# Fitting a nanobody to the helices of an ACB domain

How does a binder cover a helical surface where hydrophobic side chains lie among charged and polar ones? Burying the former is favorable, but the latter give up their water at a cost. That is the problem at this site on an ACB domain-containing protein from Apocrita.

Target: MSLDQEFEQAAEYLKSLTKRPSKDEFLELYALFKQATIGDVNTDCPALFDLKGQAKWSRWNSKKGISKDKAKESYIAYTMGLLATYK

Starting nanobody: EVQLVESGGGLVQPGGSLRLSCAASDYLFSRTPLGWYRQAPGKGREFVAAISKRAVAVYADSVKGRFTISRDNSKNTVYLQMNSLRAEDTAVYYCAALPFSGEVELYWGQGTQVTVSS

This is the structural model for those sequences.
């Protein structure tokens, strides 16, 4: 399978989780997915009263500089960790 | 059929080092990320590290800077180099794989014991 196909399969596998990941695990998944699909953060930091939005933005921003392909690889590897933990 | 075999566990002093090996079948090694997990007595299974088939590694925060995951494609083997070992690293370490077969099917090895004790 191609890297893109593996990335898509990993995302599909996450739908089979039977338990909810922690907040930190969710933020890491979110950030890797955004870095893999969009690349470096391309939106402004949300307003201070939007705590959830700020957490998501900050985690995505921390991935700045990681190529889309490397982010896909990291997402794939991280997804396996979550599936082995929570499935 | 046995598809993943861990080895290299043992008794080691705090601060010591140990290298675990996971020999994988051709099928699993070529199609999937491989990872290491551990289970201490009375605790749930904990993610340690994983490596993609293109050698991109991710680590649990608890082992970053101390553990290194790597792969040798000529031997179908993944390694976990564990340095600066602590008592809290004592666990059975399992190798696991998740092939991209269309179904979620986790493969586990039988585990290898790592004991960090003075």
């Amino acid at each position: 399978m191609s890297l893109d196909q593996e990335f898509e399969q990993a995302a599909e596998y996450l739908k089979s989780l039977t338990k909810r990941p922690s907040k930190d695990e969710f933020l890491e998944l979110y950030a890797l997915f955004k870095q893999a699909t969009i690349g470096d953060v391309n939106t402004d930091c949300p307003a201070l009263f939007d705590l959830k939005g700020q957490a998501k933005w900050s985690r995505w921003n921390s991935k700045k500089g990681i190529s889309k392909d490397k982010a896909k690889e990291s997402y794939i590897a991280y997804t396996m960790g979550l599936l082995a933990t929570y499935k | 059929e046995v598809q993943l075999v861990e080895s290299g566990g043992g008794l080691v002093q705090p601060g010591g080092s140990l290298r675990l090996s996971c020999a994988a079948s051709d099928y699993l090694f070529s199609r999937t990320p491989l990872g290491w997990y551990r289970q201490a007595p009375g605790k749930g299974r904990e993610f340690v590290a994983a490596i993609s088939k293109r050698a991109v590694a991710v680590y649990a925060d608890s082992v970053k800077g101390r553990f290194t995951i790597s792969r040798d494609n000529s031997k179908n083997t993944v390694y976990l180099q564990m340095n600066s070992l602590r008592a809290e690293d004592t666990a059975v370490y399992y190798c696991a794989a998740l092939p991209f077969s269309g179904e979620v099917e986790l493969y586990w090895g039988q585990g290898t014991q790592v004991t960090v004790s003075s």

However plausible, the structures and binding effects here are computed, not measured. Each step modifies the parent, the best design so far. Numbering runs sequentially along each chain, not by an antibody scheme, and residues are the binder's unless labelled as the target's.

## Step 1: P33V + F100L + E105R

What follows from one CDR1 and two CDR3 substitutions?

Prediction: The model favors binding far more, and this design becomes the parent. V33 keeps proline's packing against target I76 and M80 and adds target A77. L100 holds target E6 and I76 but gives up target M1, Q9 and Y13. Position 105 has no steady contact either way. No substitution can be credited alone.

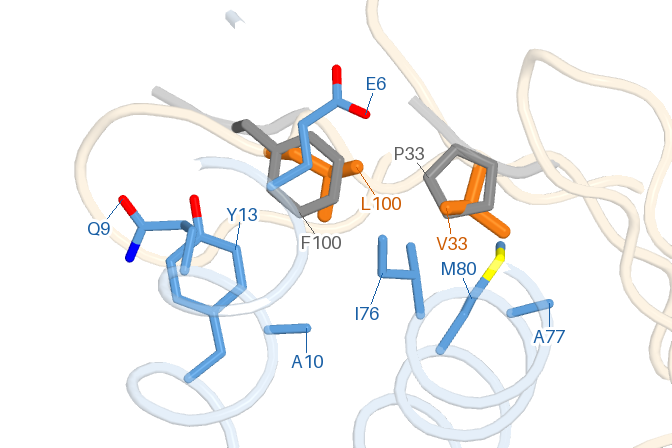
F100L and P33V (old side chains gray, new orange) near target E6, I76 and M80 (blue). Throughout, dashed lines are the polar contacts of just the one model drawn; a bond that most other predictions lack is treated as absent in the text.

## Step 2: L34M + L98M + E103K

How do two methionines and a charge reversal fare?

Prediction: They are expected to strengthen binding and are carried forward. In CDR3, M98 meets target Y13, M80 and L83, as leucine did. Positions 34 and 103 still only graze the target, and V33 loses target I76. Flexible methionine may fit better, but the contacts leave the gain unexplained.

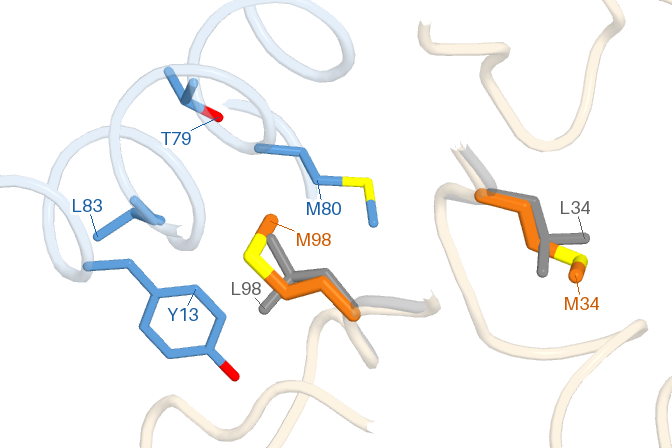
L98M and L34M near target Y13, M80 and L83.

## Step 3: M34V + R54H + S101Q

What if each CDR changes?

Prediction: Binding is less likely, by the model, so the parent stays. In CDR2, H54 hydrogen-bonds to target E73 but lacks arginine's salt bridges to target E6 and E73. Q101 adds contact with target M1, while position 34 remains marginal. Any of the three could be responsible.

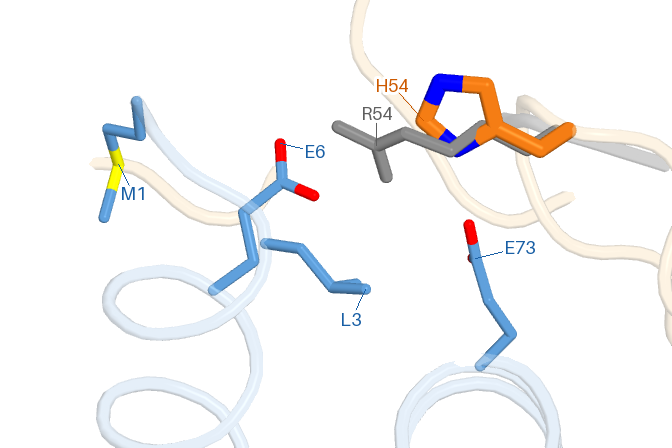
R54H beside target L3, E6 and E73.

## Step 4: L100Y + S101G + V104T

What does reshaping the middle of CDR3 do?

Prediction: Modelled binding weakens greatly, and the set is dropped. Y100 loses leucine's packing against target E6 and I76. T104 trades packing against target Y13, L83 and K87 for a hydrogen bond to that lysine. Backbone bonds from positions 101 and 102 to target Y13 vanish, suggesting a displaced loop.

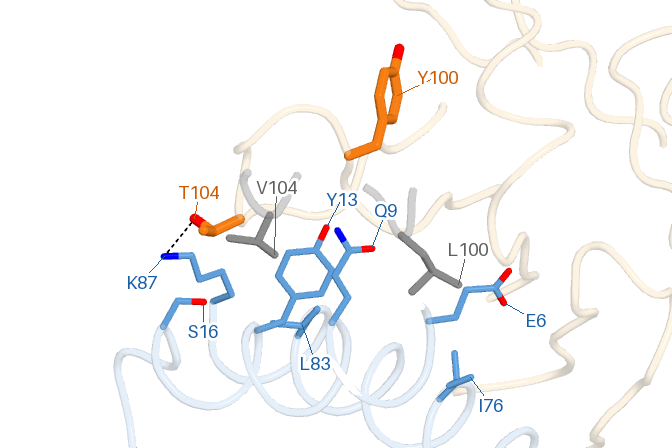
V104T and L100Y near target Y13, I76 and K87.

## Step 5: I51M + L100Q + G102Y

How do glutamine and tyrosine in CDR3 combine with methionine in CDR2?

Prediction: The combination is computed to be very harmful and is discarded. Polar Q100 loses hydrophobic target I76, and positions 99 and 102 lose their backbone bonds to target Y13. The loop may need glycine's conformational freedom. Position 51 still just brushes target A77.

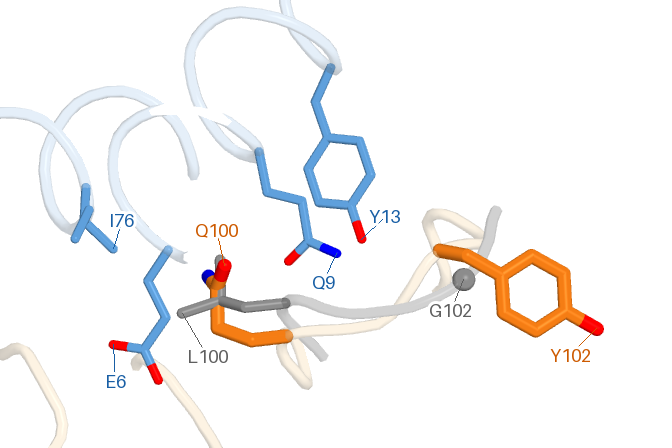
L100Q and G102Y near target E6, Y13 and I76.

## Step 6: S52K + K53L + G102N

What if CDR2's lysine shifts one place while G102 becomes asparagine?

Prediction: The model finds binding far less likely, and the parent stands. In the parent, S52 hydrogen-bonds to target E73, K53 pairs with target E6, and G102's backbone bonds to target Y13. The variant cannot be placed reliably, so its contacts offer no explanation.

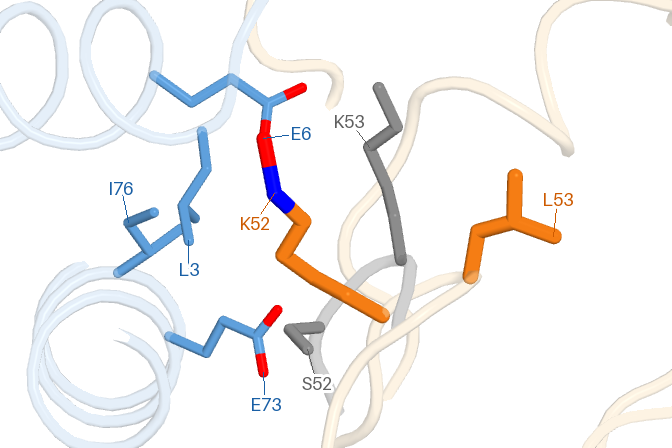
S52K and K53L with target E6 and E73.

## Step 7: A57P

Does a proline in CDR2 matter?

Prediction: It is expected to be harmless but no better, and is not kept. Neither residue steadily touches the target. P99's backbone bond to target Y13 disappears, so that bond alone seems dispensable.

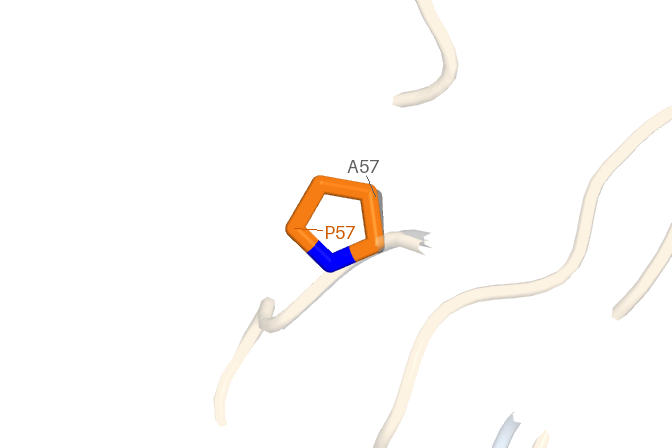
A57P, with no target residue near enough to draw.

## Step 8: S52A + K53N + R54K

What happens when the CDR2 residues facing the target's glutamates change together?

Prediction: Computed binding is about unchanged, and the parent remains. A52 loses serine's hydrogen bond to target E73, and the salt bridges from positions 53 and 54 disappear. A52 and K54 still lie against target E73. Exposed charge pairs may barely repay the cost of shedding water.

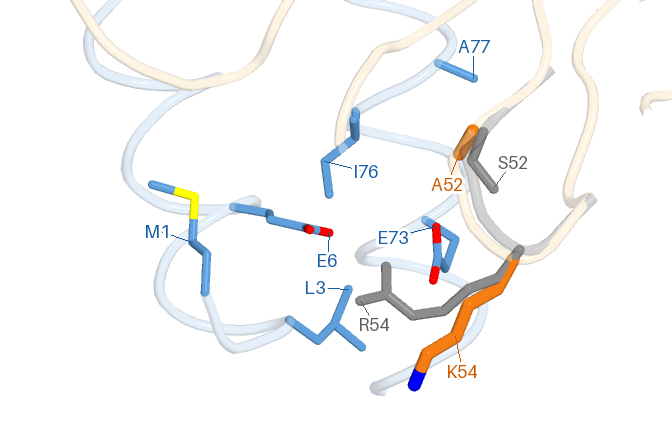
R54K and S52A near target E6 and E73.

## Step 9: S101N

How does an amide compare with a hydroxyl here in CDR3?

Prediction: Asparagine weakens modelled binding and is rejected. Its backbone still bonds to target Y13, and neighboring residues even gain contacts with target Q9 and Y13. These contacts do not explain the preference for serine.

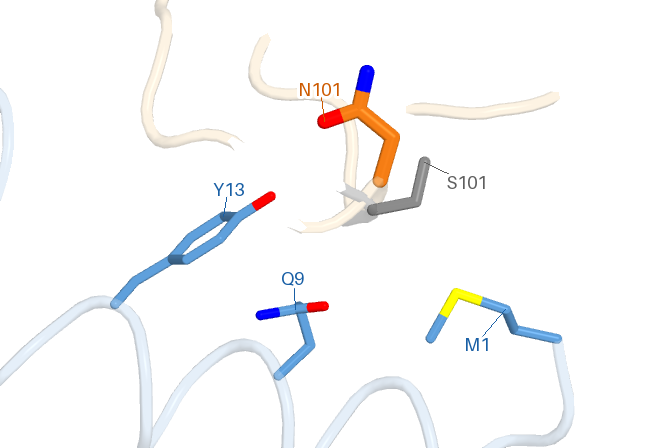
S101N near target M1, Q9 and Y13.

## Step 10: T32S

What does removing a methyl group from CDR1 do?

Prediction: By the model it is helpful, giving a new parent. Neither threonine nor serine makes a lasting target contact. An indirect effect on the loop carrying V33 is possible, but unproven.

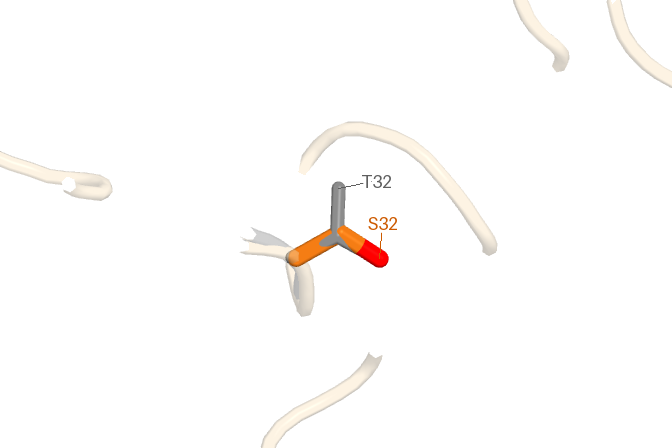
T32S, with no target residue within drawing range.

## Step 11: A50V + V56R + G102L

How do larger side chains fare in CDR2 and CDR3?

Prediction: They are expected to weaken binding sharply and are not retained. V50 still meets target A77. R56 keeps valine's partners and hydrogen-bonds to target S74, but brings positive charge near target K70. L102 loses the backbone bond to target Y13. Repulsion and loop distortion may both contribute.

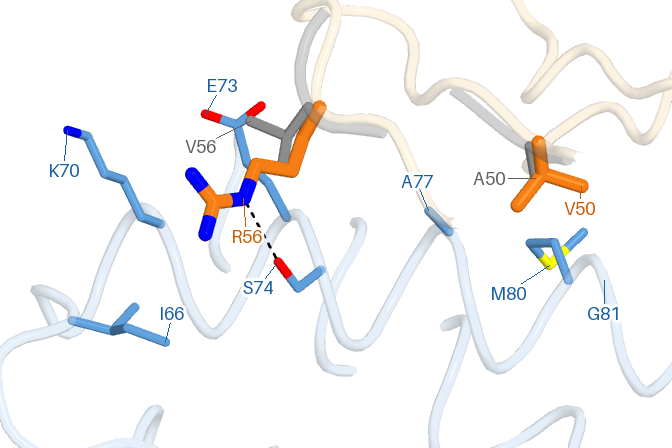
V56R and A50V near target K70, S74 and A77.

## Step 12: V56A + P99I + K103P

What comes of trimming V56 and relocating CDR3's proline?

Prediction: Binding becomes much less likely in the model, leaving the parent in place. A56 keeps target E73 but no longer reaches target K70 or S74. Positions 98, 99, 101 and 103 lose contact with target Y13, perhaps because moving proline reshapes the backbone.

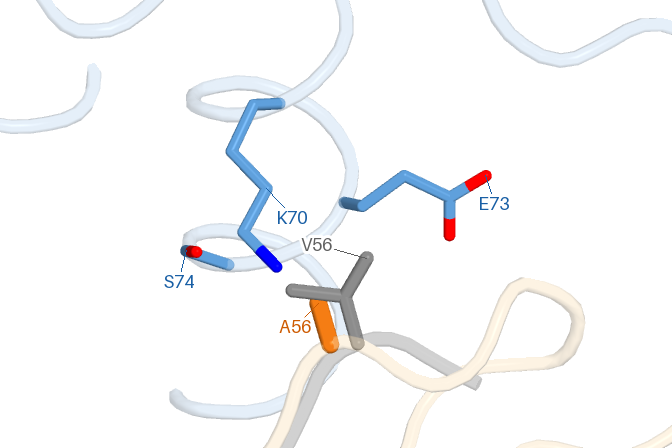
V56A beside target K70, E73 and S74.

## Step 13: L100Y

What does this CDR3 tyrosine do alone?

Prediction: It is computed to be harmful, so leucine stays. Y100 retains target E6 and I76 and adds target Q9 and Y13, while P99 loses its backbone bond. A smaller aliphatic side chain may suit this space better, despite touching less.

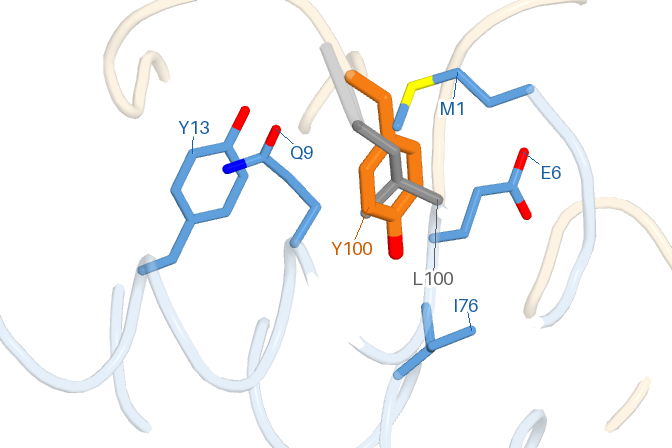
L100Y among target E6, Q9, Y13 and I76.

## Step 14: V33T + G35R + V104M

How does a more polar CDR1 pair with methionine in CDR3?

Prediction: Far weaker binding is expected, and the set is discarded. No trustworthy arrangement of the complex emerges. In the parent, V33 and G35 lie by target M80, and V104 meets target Y13, L83 and K87. Arginine might crowd this largely hydrophobic region, but its effect is not isolated.

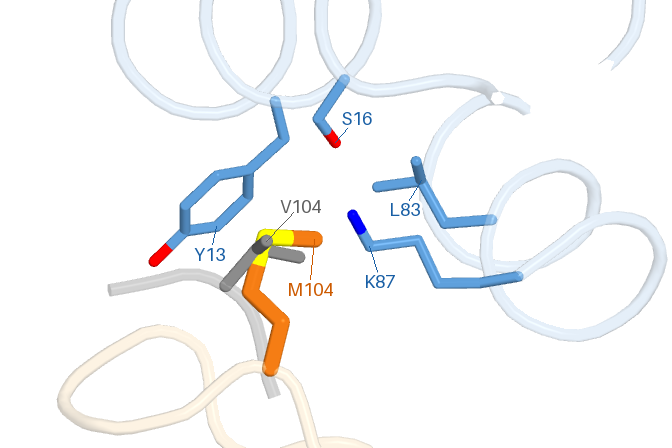
V104M with target Y13, L83 and K87.

## Step 15: K53R + R54K + A97W

What if CDR2's basic residues swap and CDR3 gains tryptophan?

Prediction: The model finds this very harmful, so the parent stays. R53 keeps the salt bridge to target E6 and bonds to target M1's backbone. K54 lacks arginine's salt bridges, a loss tolerated in step 8. W97, like alanine, hardly touches target M80, though its bulk might disturb the loop's base.

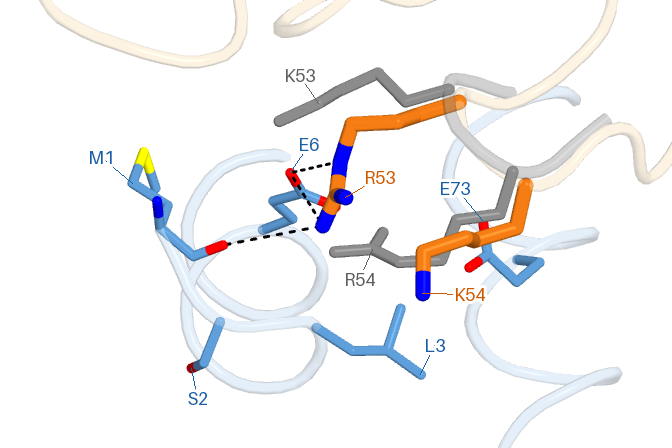
R54K and K53R near target M1, E6 and E73.

## Step 16: R54G + A97V + L106F

What results from less bulk in CDR2 and more in CDR3?

Prediction: Computed binding weakens, and none is kept. G54 offers only a backbone bond to target E73, and V97 stays marginal. F106 extends leucine's packing from target A84 to target M80 and L83, but V33 loses target A77 and V58 loses target S74. The effects cannot be separated.

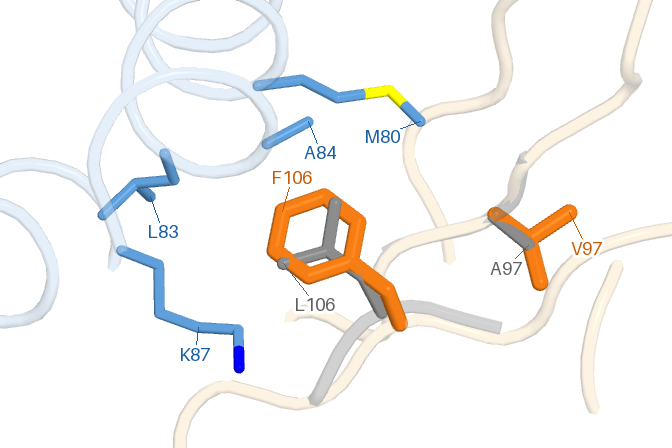
L106F and A97V near target M80, L83 and A84.

## The resulting design

The best design comes from step 10 and carries T32S + P33V + L34M + L98M + F100L + E103K + E105R. Its interface is confidently modelled, and it is predicted to be far more likely to bind than the start.

Final nanobody: EVQLVESGGGLVQPGGSLRLSCAASDYLFSRSVMGWYRQAPGKGREFVAAISKRAVAVYADSVKGRFTISRDNSKNTVYLQMNSLRAEDTAVYYCAAMPLSGKVRLYWGQGTQVTVSS

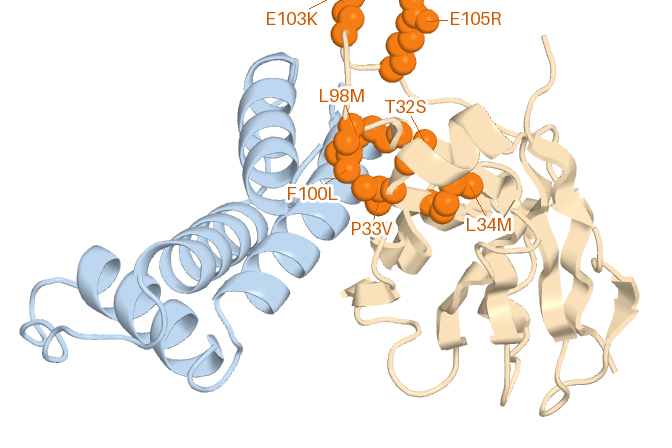
The final complex, with the target pale blue, the binder pale orange and substituted side chains as orange spheres.

## What this target wants

The predictions favor moderately sized hydrophobic side chains: V33 against target A77 and M80, M98 and V104 against target Y13 and L83, and L100 against target I76. Framework Y37, F47 and W108 cover target G81 and A84, though they are untested. Small S101 and G102 present backbone to target Y13, and serine is preferred to threonine at position 32. In CDR2, the predictions favor neutral V56 beside target K70, while salt bridges to the target's glutamates appear replaceable.

They disfavor tyrosine at 100 and asparagine at 101. Less certainly, because these come in combinations, they also disfavor replacing G102, moving CDR3's proline, positive charge at 56, and bulk at 35, 52 or 97.